Designing an antibody Fv against a bacterial 2Fe-2S ferredoxin

The target is a bacterial 2Fe-2S ferredoxin, with this sequence: MKAINITFTFQDGQPDQTHVAAEGESVLDVALNNNIQLQHNCGGVCGCSTCHVYIEQGENDLPEISDAEEDFIDRAENPRINSRLACQCVVQGGTSDLVVRIPPQHFLGH

The starting Fv has a heavy chain (HC) and a light chain (LC): VH: EVQLQQSGAELVKPGASVKLSCTASGFTVTKHSMHWVKQRPEQGLEWIGRINLLRGEIRYDPKFQGKATITADTSSNSAYLQVSSLTSEDTAVYYCARTQRGRSGFHYWGQGTSVTVSS VL: DIQMTQTTSSLSASLGDRVTISCRASQDISNYLNWYQQKPDGTVKLLIYYTSNLQSGVPSRFSGSGSGTDYSLTISNLEQEDVATYFCQQDLKSPTTFGGGTKLEIK

The predicted pose of the binder on its target:
């Protein structure tokens, strides 16, 4: 089982964090396991746009984006060409190190 | 103010094609997906598909694959729907629509374009 | 595809009434349910998004509720301008799909 590093950068200016990710973990899993605030209203299944991140490095080694993921990204705040849903960015055997940018987080329903 | 202005009513013959337009104001078509929706007389609404120029993505409901072609033109700030090989089943009002970021639903609608296919 | 069912195709009510329009999804749509009003002239507008959020400019007599597969739109204190057809829509899964509509008339 191969491990990679995920470096999280924060659009709100928090310092970068680097954490180890194992094969089978998603970017969302790694963020939550390391107490990084990232919204995930659908519990980590592809059913909402709240776990939106930008993949700054390593996107080509992630699973191919599905039509369902594209639909939710279309409704995200400030989508970019490198937008993904963190729950769908699953580390695989060929995945290189990732750099993931976390957009500003705010709580829905307040 | 966001507005979607659609082209005028069309009367067309079976077997022909028609190209409908939807011109955006208050935003640019490069920054938001543009959706198309069909409504046959006395019937409900059917989603046809969308175009997202930012991500280079065009998506159709499988039922409209090959029947509908969605394009956009950044210089005119417009989206287009072409419906080909027209039959009586294509007689409908066609709407363009747009979502609002951070929210579900089609927050903005065009006024609709009536297409009548008659022999 | 997720099928959306509005079993009531038309509904007659009196001014001032409270009416409820039902919508059922063929599977759980996790509150990704929107309501639209189509006026007789064909204009369409969003009333409610994500089950219960009132769209800007929509009167507060409109409200939405539900969860899972069962959702409803309530119009309290019915007014003449509410004569329209009401559609539900799920936007959880592609293709997004609409209910068949409920036509509301004032008797």
């Amino acid at each position: 089982m191969k491990a990679i590093n995920i470096t999280f950068t924060f659009q709100d200016g928090q310092p970068d964090q680097t954490h180890v990710a194992a094969e089978g973990e998603s970017v969302l899993d790694v963020a939550l396991n390391n107490n990084i605030q990232l919204q995930h209203n659908c519990g980590g299944v592809c059913g909402c746009s709240t776990c939106h991140v930008y993949i700054e490095q390593g996107e080509n080694d992630l699973p191919e984006i599905s039509d369902a993921e594209e639909d939710f990204i279309d409704r995200a705040e400030n989508p970019r060409i490198n937008s993904r849903l963190a729950c769908q960015c699953v580390v695989q055997g060929g995945t290189s190190d990732l750099v993931v940018r976390i957009p500003p987080q705010h709580f829905l329903g307040h | 103010e966001v507005q979607l202005q659609q082209s005028g009513a069309e009367l067309v013959k079976p077997g022909a094609s028609v190209k409908l337009s939807c011109t955006a104001s208050g935003f640019t078509v490069t920054k938001h997906s543009m959706h198309w929706v069909k409504q046959r007389p006395e019937q409900g609404l059917e989603w046809i598909g969308r175009i997202n120029l930012l991500r280079g993505e065009i998506r159709y409901d499988p039922k409209f694959q090959g029947k509908a072609t969605i394009t956009a033109d950044t210089s005119s700030n417009s989206a287009y729907l072409q419906v080909s090989s027209l039959t009586s089943e294509d007689t409908a009002v066609y709407y363009c629509a747009r979502t609002q970021r951070g929210r579900s639903g089609f927050h903005y609608w065009g006024q609709g374009t009536s297409v009548t296919v008659s022999s | 595809d997720i099928q959306m069912t509005q079993t009531t195709s038309s509904l007659s009510a009196s001014l001032g009434d409270r009416v409820t329009i039902s919508c059922r999804a063929s599977q759980d749509i996790s509150n990704y349910l929107n309501w639209y009003q189509q006026k007789p002239d064909g204009t369409v507008k969003l009333l409610i998004y994500y089950t219960s959020n009132l769209q800007s400019g929509v009167p507060s007599r409109f409200s939405g509720s539900g969860s899972g597969t069962d959702y409803s739109l309530t119009i309290s204190n019915l007014e003449q301008e509410d004569v329209a057809t009401y559609f539900c829509q799920q936007d959880l899964k592609s293709p997004t799909t609409f209910g068949g509509g409920t036509k509301l008339e004032i008797k």

The site centers on an acidic helical stretch of the target, including D67, E70, D71, F72, D74 and R75. Beside it lie the segment from A76 to S83 and a loop holding C46, G47 and C48. Numbering is sequential along each chain, and residues without an HC or LC prefix belong to the target.

Everything said here about structure and binding comes from computation, not measurement. Each round alters the working design, the best one so far. At first this is the starting Fv, which cannot be placed on the target with confidence.

Should HC T99I be considered a downgrade from the starting design? No, it is a predicted upgrade and becomes the working design. The Fv now has a credible pose, with HC I99 in CDR-H3 resting against R75. Replacing threonine's hydroxyl with hydrocarbon plausibly suits the nonpolar stem of that arginine.

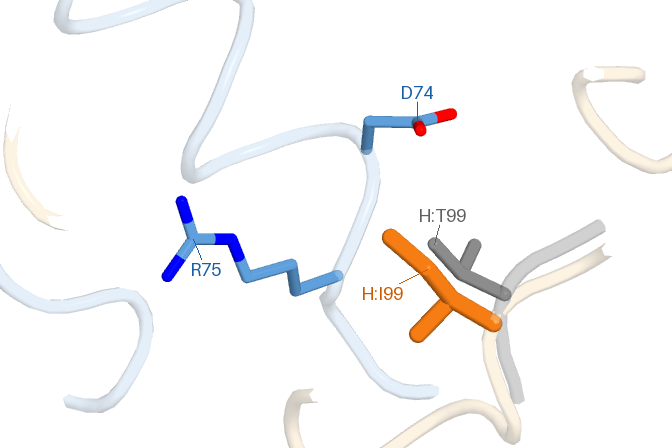
HC T99I beside target D74 and R75, with the old side chain in gray, the new one in orange and target residues in blue. Each close-up shows one of several predicted models, with close polar atoms joined by dashes; only those that persist from model to model count as bonds in the text.

True or false: HC S33R/L54M/R101I with LC L92G would cost the binder some of its binding. True, the predicted loss is large, and the swaps are dropped. Beforehand, HC S33 hydrogen-bonds to D74, HC L54 lies against P79, HC R101 against E77 and P79, and LC L92 against F72. Afterward no reliable pose remains. Lost positive charge or lost nonpolar cover could be responsible, but no swap can be singled out.

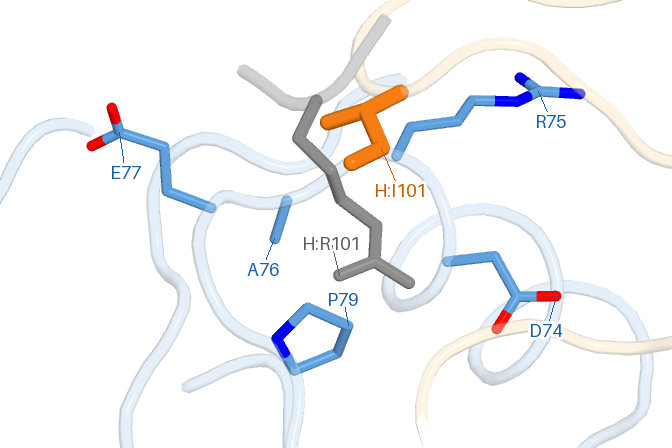
HC R101I with target D74, E77 and P79.

True or false: LC S94I would boost affinity. False; predicted affinity stays about level, so the serine remains. In CDR-L3, LC S94 only grazes D71, whereas isoleucine presses against it. Meanwhile HC R59 loses its hydrogen bond to the D67 backbone. Extra hydrocarbon beside a carboxylate seems to offer little net gain.

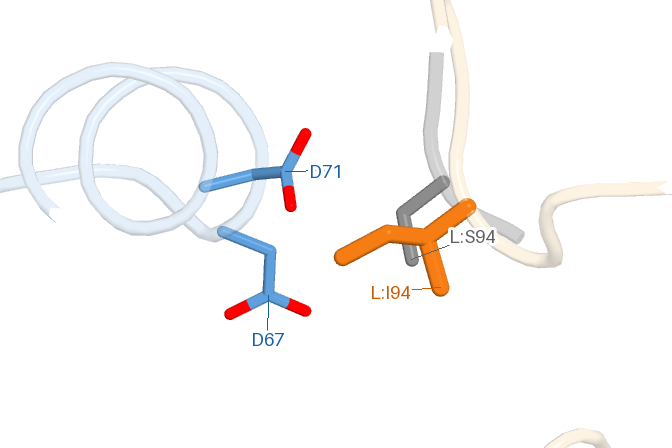
LC S94I with target D67 and D71.

Is the interaction likely to be reinforced by HC R55L? No, it is likely to be badly undermined, and the arginine stays. From CDR-H2, HC R55 forms a salt bridge with E70, leans on I73 and hydrogen-bonds to the backbone of R80, I81 and S83. Leucine can supply only nonpolar contact, which probably explains why the pose becomes uncertain.

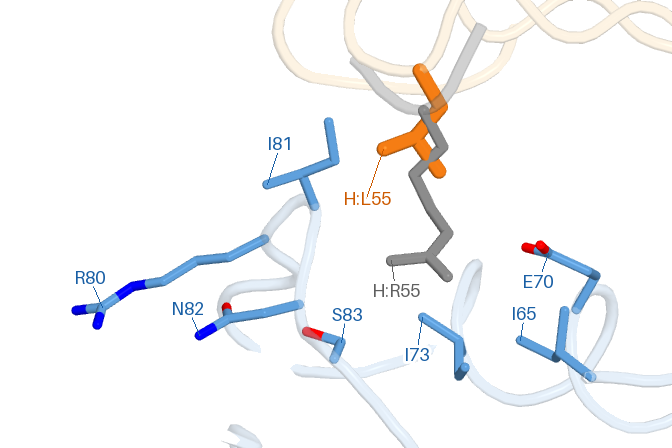
HC R55L laid onto the earlier pose, with target E70, I73, R80, I81 and S83.

Is HC G102E predicted to improve on the working design? No, it is a step backward and is discarded. HC G102 in CDR-H3 makes a backbone-to-backbone hydrogen bond with R75, and the variant has no dependable pose. Glutamate may crowd this close approach or be repelled by nearby E77.

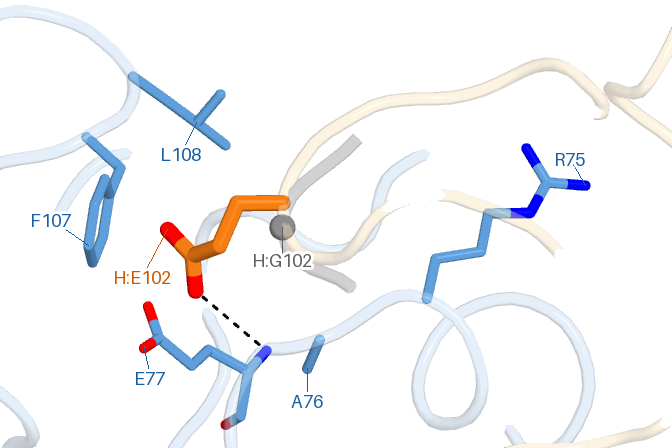
HC G102E with target R75, A76 and E77.

Would HC N52D/E57F/I99T/R103L count as a downgrade? Yes, a predicted downgrade, so none is kept. HC N52 skims D74, HC E57 sits near the like charges of D67 and E70, and HC I99 and HC R103 meet R75, the latter only lightly. The variant cannot be placed confidently. Undoing the earlier isoleucine gain and putting an acid beside D74 are both plausible causes.

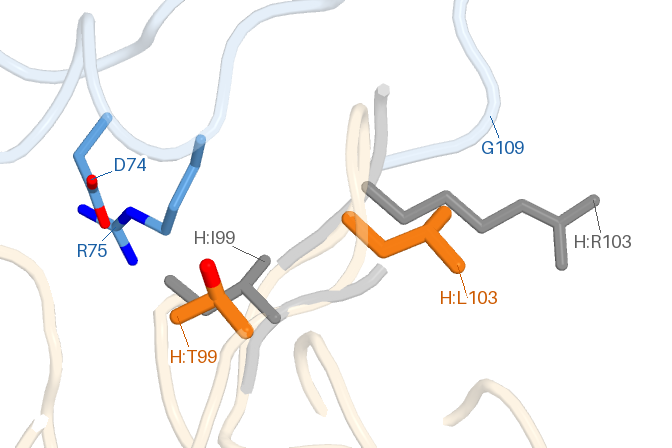
HC I99T/R103L with target D74 and R75.

True or false: HC R50W/R101K with LC L92I/S94A would weaken binding. True, the predictions show a large loss, and the working design stands. The swaps remove the salt bridge from HC R50 to D71 and alter the residues facing E77 and P79 (HC R101), F72 (LC L92) and D71 (LC S94). With no trustworthy pose left, the effect of bulky tryptophan cannot be separated from the milder changes.

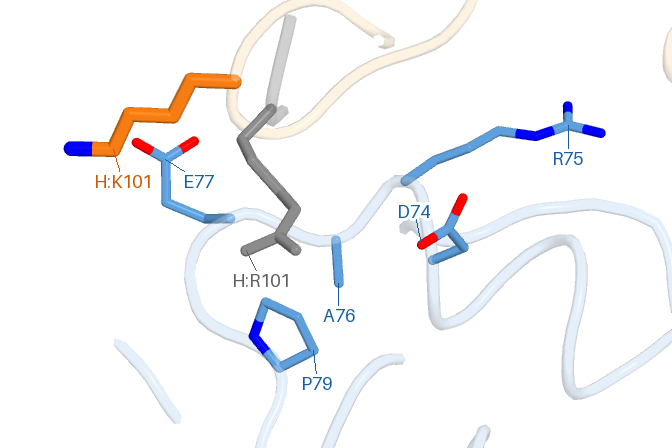
HC R101K laid onto the earlier pose, with target D74, E77 and P79.

True or false: HC R59E would raise affinity. False; predicted affinity falls sharply, and the swap is rejected. HC R59 in CDR-H2 forms salt bridges with D67 and D71 and also hydrogen-bonds to the D67 backbone. Reversing its charge presumably turns attraction into repulsion, and the pose is no longer well defined.

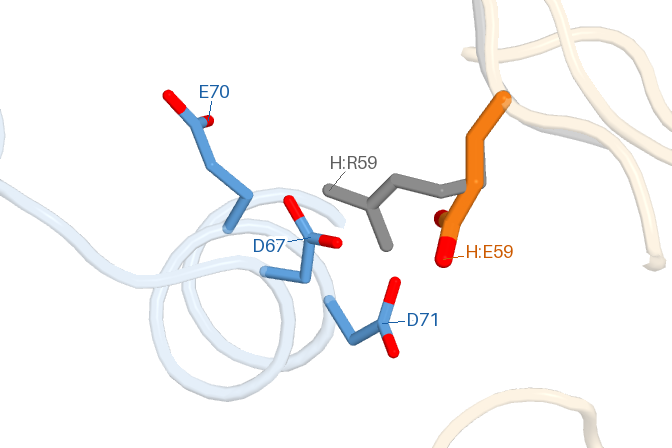
HC R59E laid onto the earlier pose, with target D67, E70 and D71.

Is HC R50T/E57V likely to strengthen the interaction? No, it is likely to weaken it greatly, and the pair is set aside. Valine removes a negative charge near D67 and E70, while threonine gives up the salt bridge from HC R50 to D71. No convincing pose emerges. In this sequence, losing the bridge may outweigh any relief from repulsion.

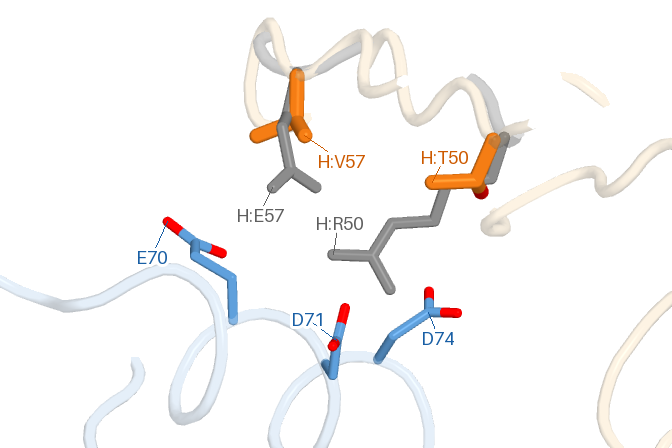
HC R50T/E57V laid onto the earlier pose, with target E70, D71 and D74.

Is LC Y32S predicted to be an improvement? No, it is roughly equal, and tyrosine is retained. In CDR-L1, LC Y32 hydrogen-bonds to the backbone of G47 and C48 and nestles against both and F72. Serine merely brushes G47. The contacts do not explain why so much can go at so little cost.

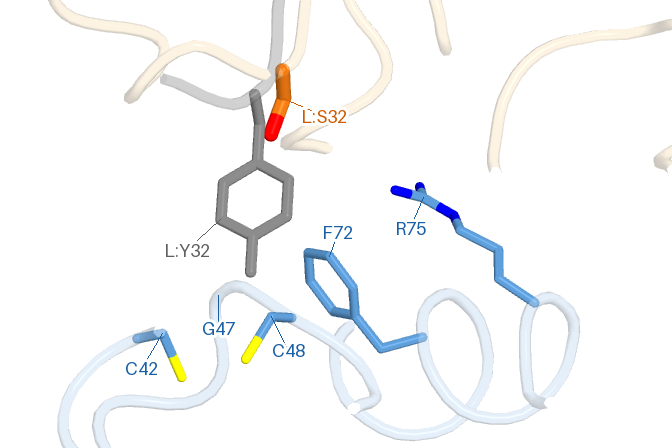
LC Y32S with target G47, C48 and F72.

Should HC R55Y with LC Y32H be considered a downgrade? Yes, a severe one in the predictions, with no reliable pose, and it goes no further. Histidine replaces the ring facing G47, C48 and F72, while tyrosine at HC 55 cannot reproduce the E70 salt bridge and backbone bonds. The earlier single swaps make the lost arginine the likelier cause.

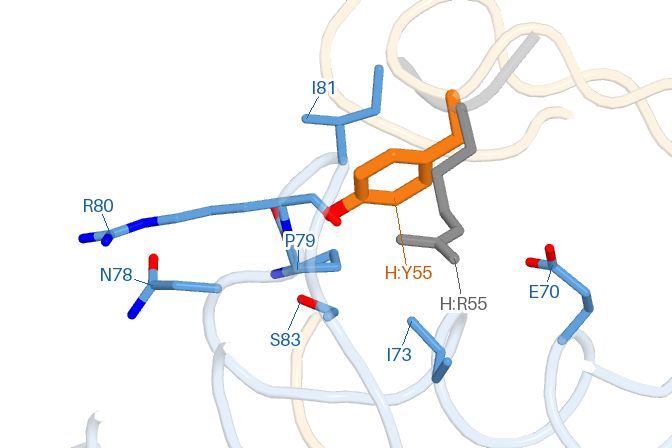
HC R55Y laid onto the earlier pose, with target E70, I73, R80, I81 and S83.

True or false: HC E57V/R103E would cost some binding. False; predicted binding increases, and both swaps enter the working design. HC V57 rests against E70 where glutamate faced like charges, and HC R55 also settles against E70, although HC R59 loses its bond to the D67 backbone. HC 103 still only skims R75, now with the opposite charge to it. Less repulsion at either position could account for the gain.

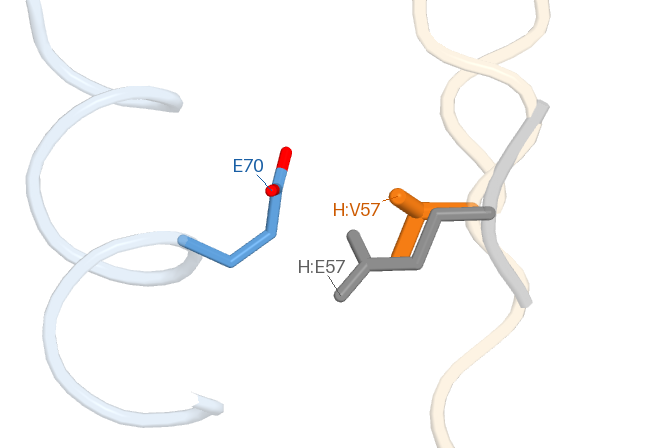
HC E57V with target E70.

True or false: HC T28S/H32Y/M34I/R50T would boost affinity. True, predicted affinity goes up, and the whole set is carried forward. The CDR-H1 positions make no lasting target contact before or after, and HC T50 gives up the arginine's salt bridges to D71 and D74. HC R101 now pairs with D74, HC I99 lies against it and HC S104 meets R75. HC N52 loses a hydrogen bond to D74, and HC R55 and HC V57 ease away from E70, though the HC R55 salt bridge survives. A shift toward CDR-H3 may explain why HC R50T is tolerated here after appearing in a losing pair.

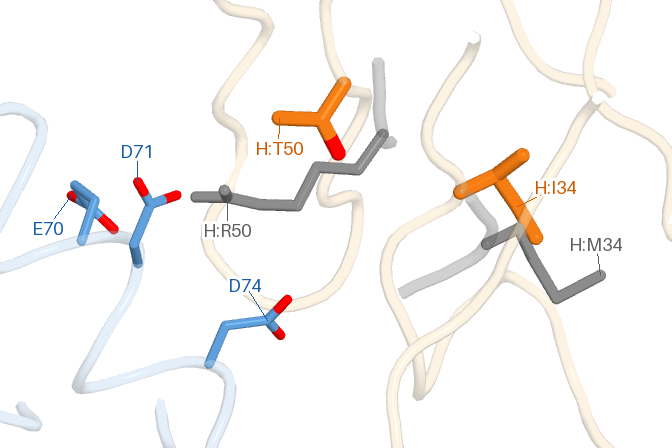
HC R50T/M34I with target E70, D71 and D74.

Is the interaction likely to be reinforced by HC L54A/R55K/I99V with LC D91N? No, it is likely to be heavily undermined, and nothing is adopted. The swaps trim the side chains touching P79 and R80 (HC L54) and D74 (HC I99), and remove the charge pairing LC D91 with R75. Lysine keeps the charge of HC R55 but lacks its broad hydrogen-bonding head. Any of these could contribute to the loss of a clear pose.

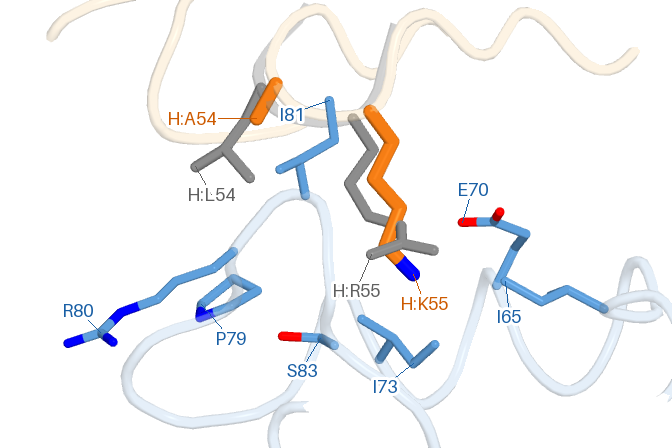
HC R55K/L54A laid onto the earlier pose, with target E70, I73, P79 and R80.

Is HC R55Q/R101H/S104D with LC D91Q predicted to be an improvement? No, it is a long step backward, without a credible pose, and is dropped. The charged partners of E70 (HC R55), D74 (HC R101) and R75 (LC D91) all become largely neutral. Aspartate at HC 104 might suit neighboring R75, but apparently cannot make up for those losses.

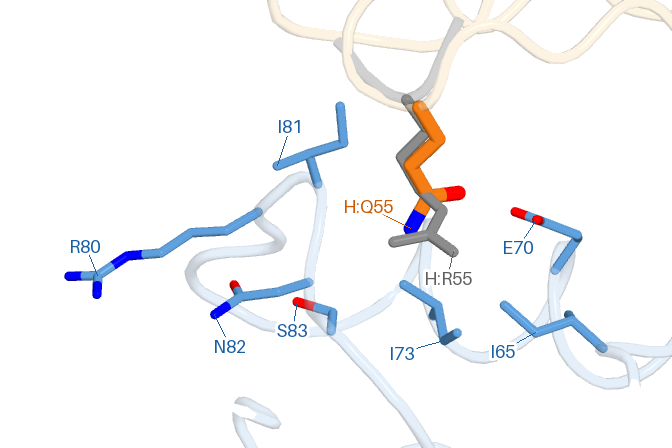
HC R55Q laid onto the earlier pose, with target E70, I73, R80, I81 and S83.

Would HC N52S/R55L be a downgrade? Yes, a large predicted one, so the working design is unchanged. Serine grazes D74 as asparagine does. HC L55 contacts I73 and D74, but the arginine's salt bridge and its bonds to the R80, I81 and S83 backbone vanish. HC L54 also leaves R80, and HC I99 leaves D74. HC R59 and HC V57 pick up interactions with E70, which suggests that covering this acid cannot replace the backbone bonds.

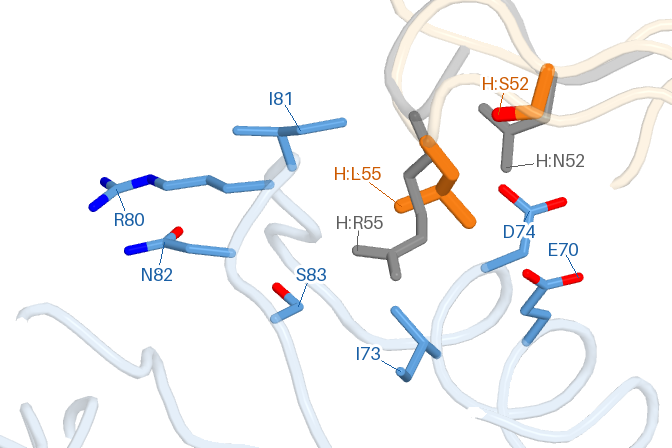
HC R55L/N52S with target E70, I73, D74, R80, I81 and S83.

True or false: HC L54Y/R101Q/G102L with LC Y32F would cost binding. True, much predicted binding is lost, and the swaps are not kept. HC Y54 gains a hydrogen bond to D74 but leaves R80. HC Q101 bonds to the A76 backbone but gives up D74 and P79. HC L102 keeps the backbone bond to R75 and touches A76 and E77, while LC F32 retains F72 but loses G47. HC R55, HC I99 and HC S104 also lose contact with I73, D74 and R75 respectively. The missing D74 salt bridge and this general loosening probably outweigh the new contacts.

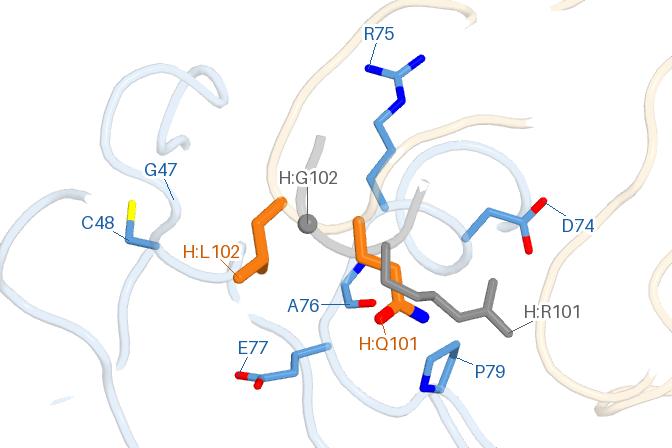
HC R101Q/G102L with target D74, R75, A76, E77 and P79.

True or false: HC R59I with LC Y32R/D91S/S94N would raise affinity. False; predicted affinity drops steeply, and the set is discarded. The salt bridges from HC R59 to D71 and from LC D91 to R75 lose their charged binder partners. The residues facing G47 and F72 (LC Y32) and D67 (LC S94) change too, and no dependable pose results. The lost charge pairs are reasonable suspects, though neither is tested alone here.

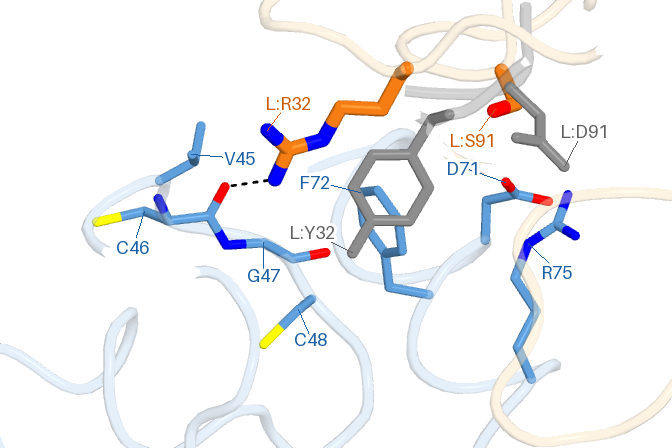
LC Y32R/D91S with target G47, F72 and R75.

The best design overall carries HC T28S/H32Y/M34I/R50T/E57V/T99I/R103E and the original LC. It is predicted to be far better than the start, with moderate confidence in its interface.

Its sequences are: VH: EVQLQQSGAELVKPGASVKLSCTASGFSVTKYSIHWVKQRPEQGLEWIGTINLLRGVIRYDPKFQGKATITADTSSNSAYLQVSSLTSEDTAVYYCARIQRGESGFHYWGQGTSVTVSS VL: DIQMTQTTSSLSASLGDRVTISCRASQDISNYLNWYQQKPDGTVKLLIYYTSNLQSGVPSRFSGSGSGTDYSLTISNLEQEDVATYFCQQDLKSPTTFGGGTKLEIK

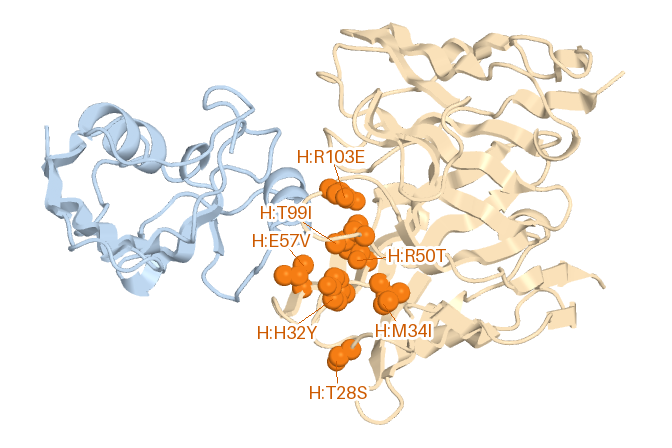
The whole final complex, with the target in pale blue, the binder in pale orange and side chains that differ from the start as orange spheres.

What does this target want from a binder? The predictions favor arginines facing its acidic surface. HC R55 pairs with E70 and bonds to the backbone of R80, I81 and S83, while HC R59 pairs with D71. Single swaps support both. HC R101 pairs with D74, and the acidic LC D91 with R75, though these are tested only in combinations.

Around those charges, the favored design has isoleucine at HC 99, glycine at HC 102, a hydrogen-bonding serine at HC 33, and leucines at HC 54 and LC 92 to cover P79 and F72. LC 32 and LC 94 each tolerate a very different side chain, and the value of HC R50 appears to depend on its surroundings. The predictions argue against replacing HC R55, putting glutamate at HC 59 or HC 102, or trading the central salt bridges for extra nonpolar contact. They also lean toward a neutral residue at HC 57, beside the acids D67 and E70.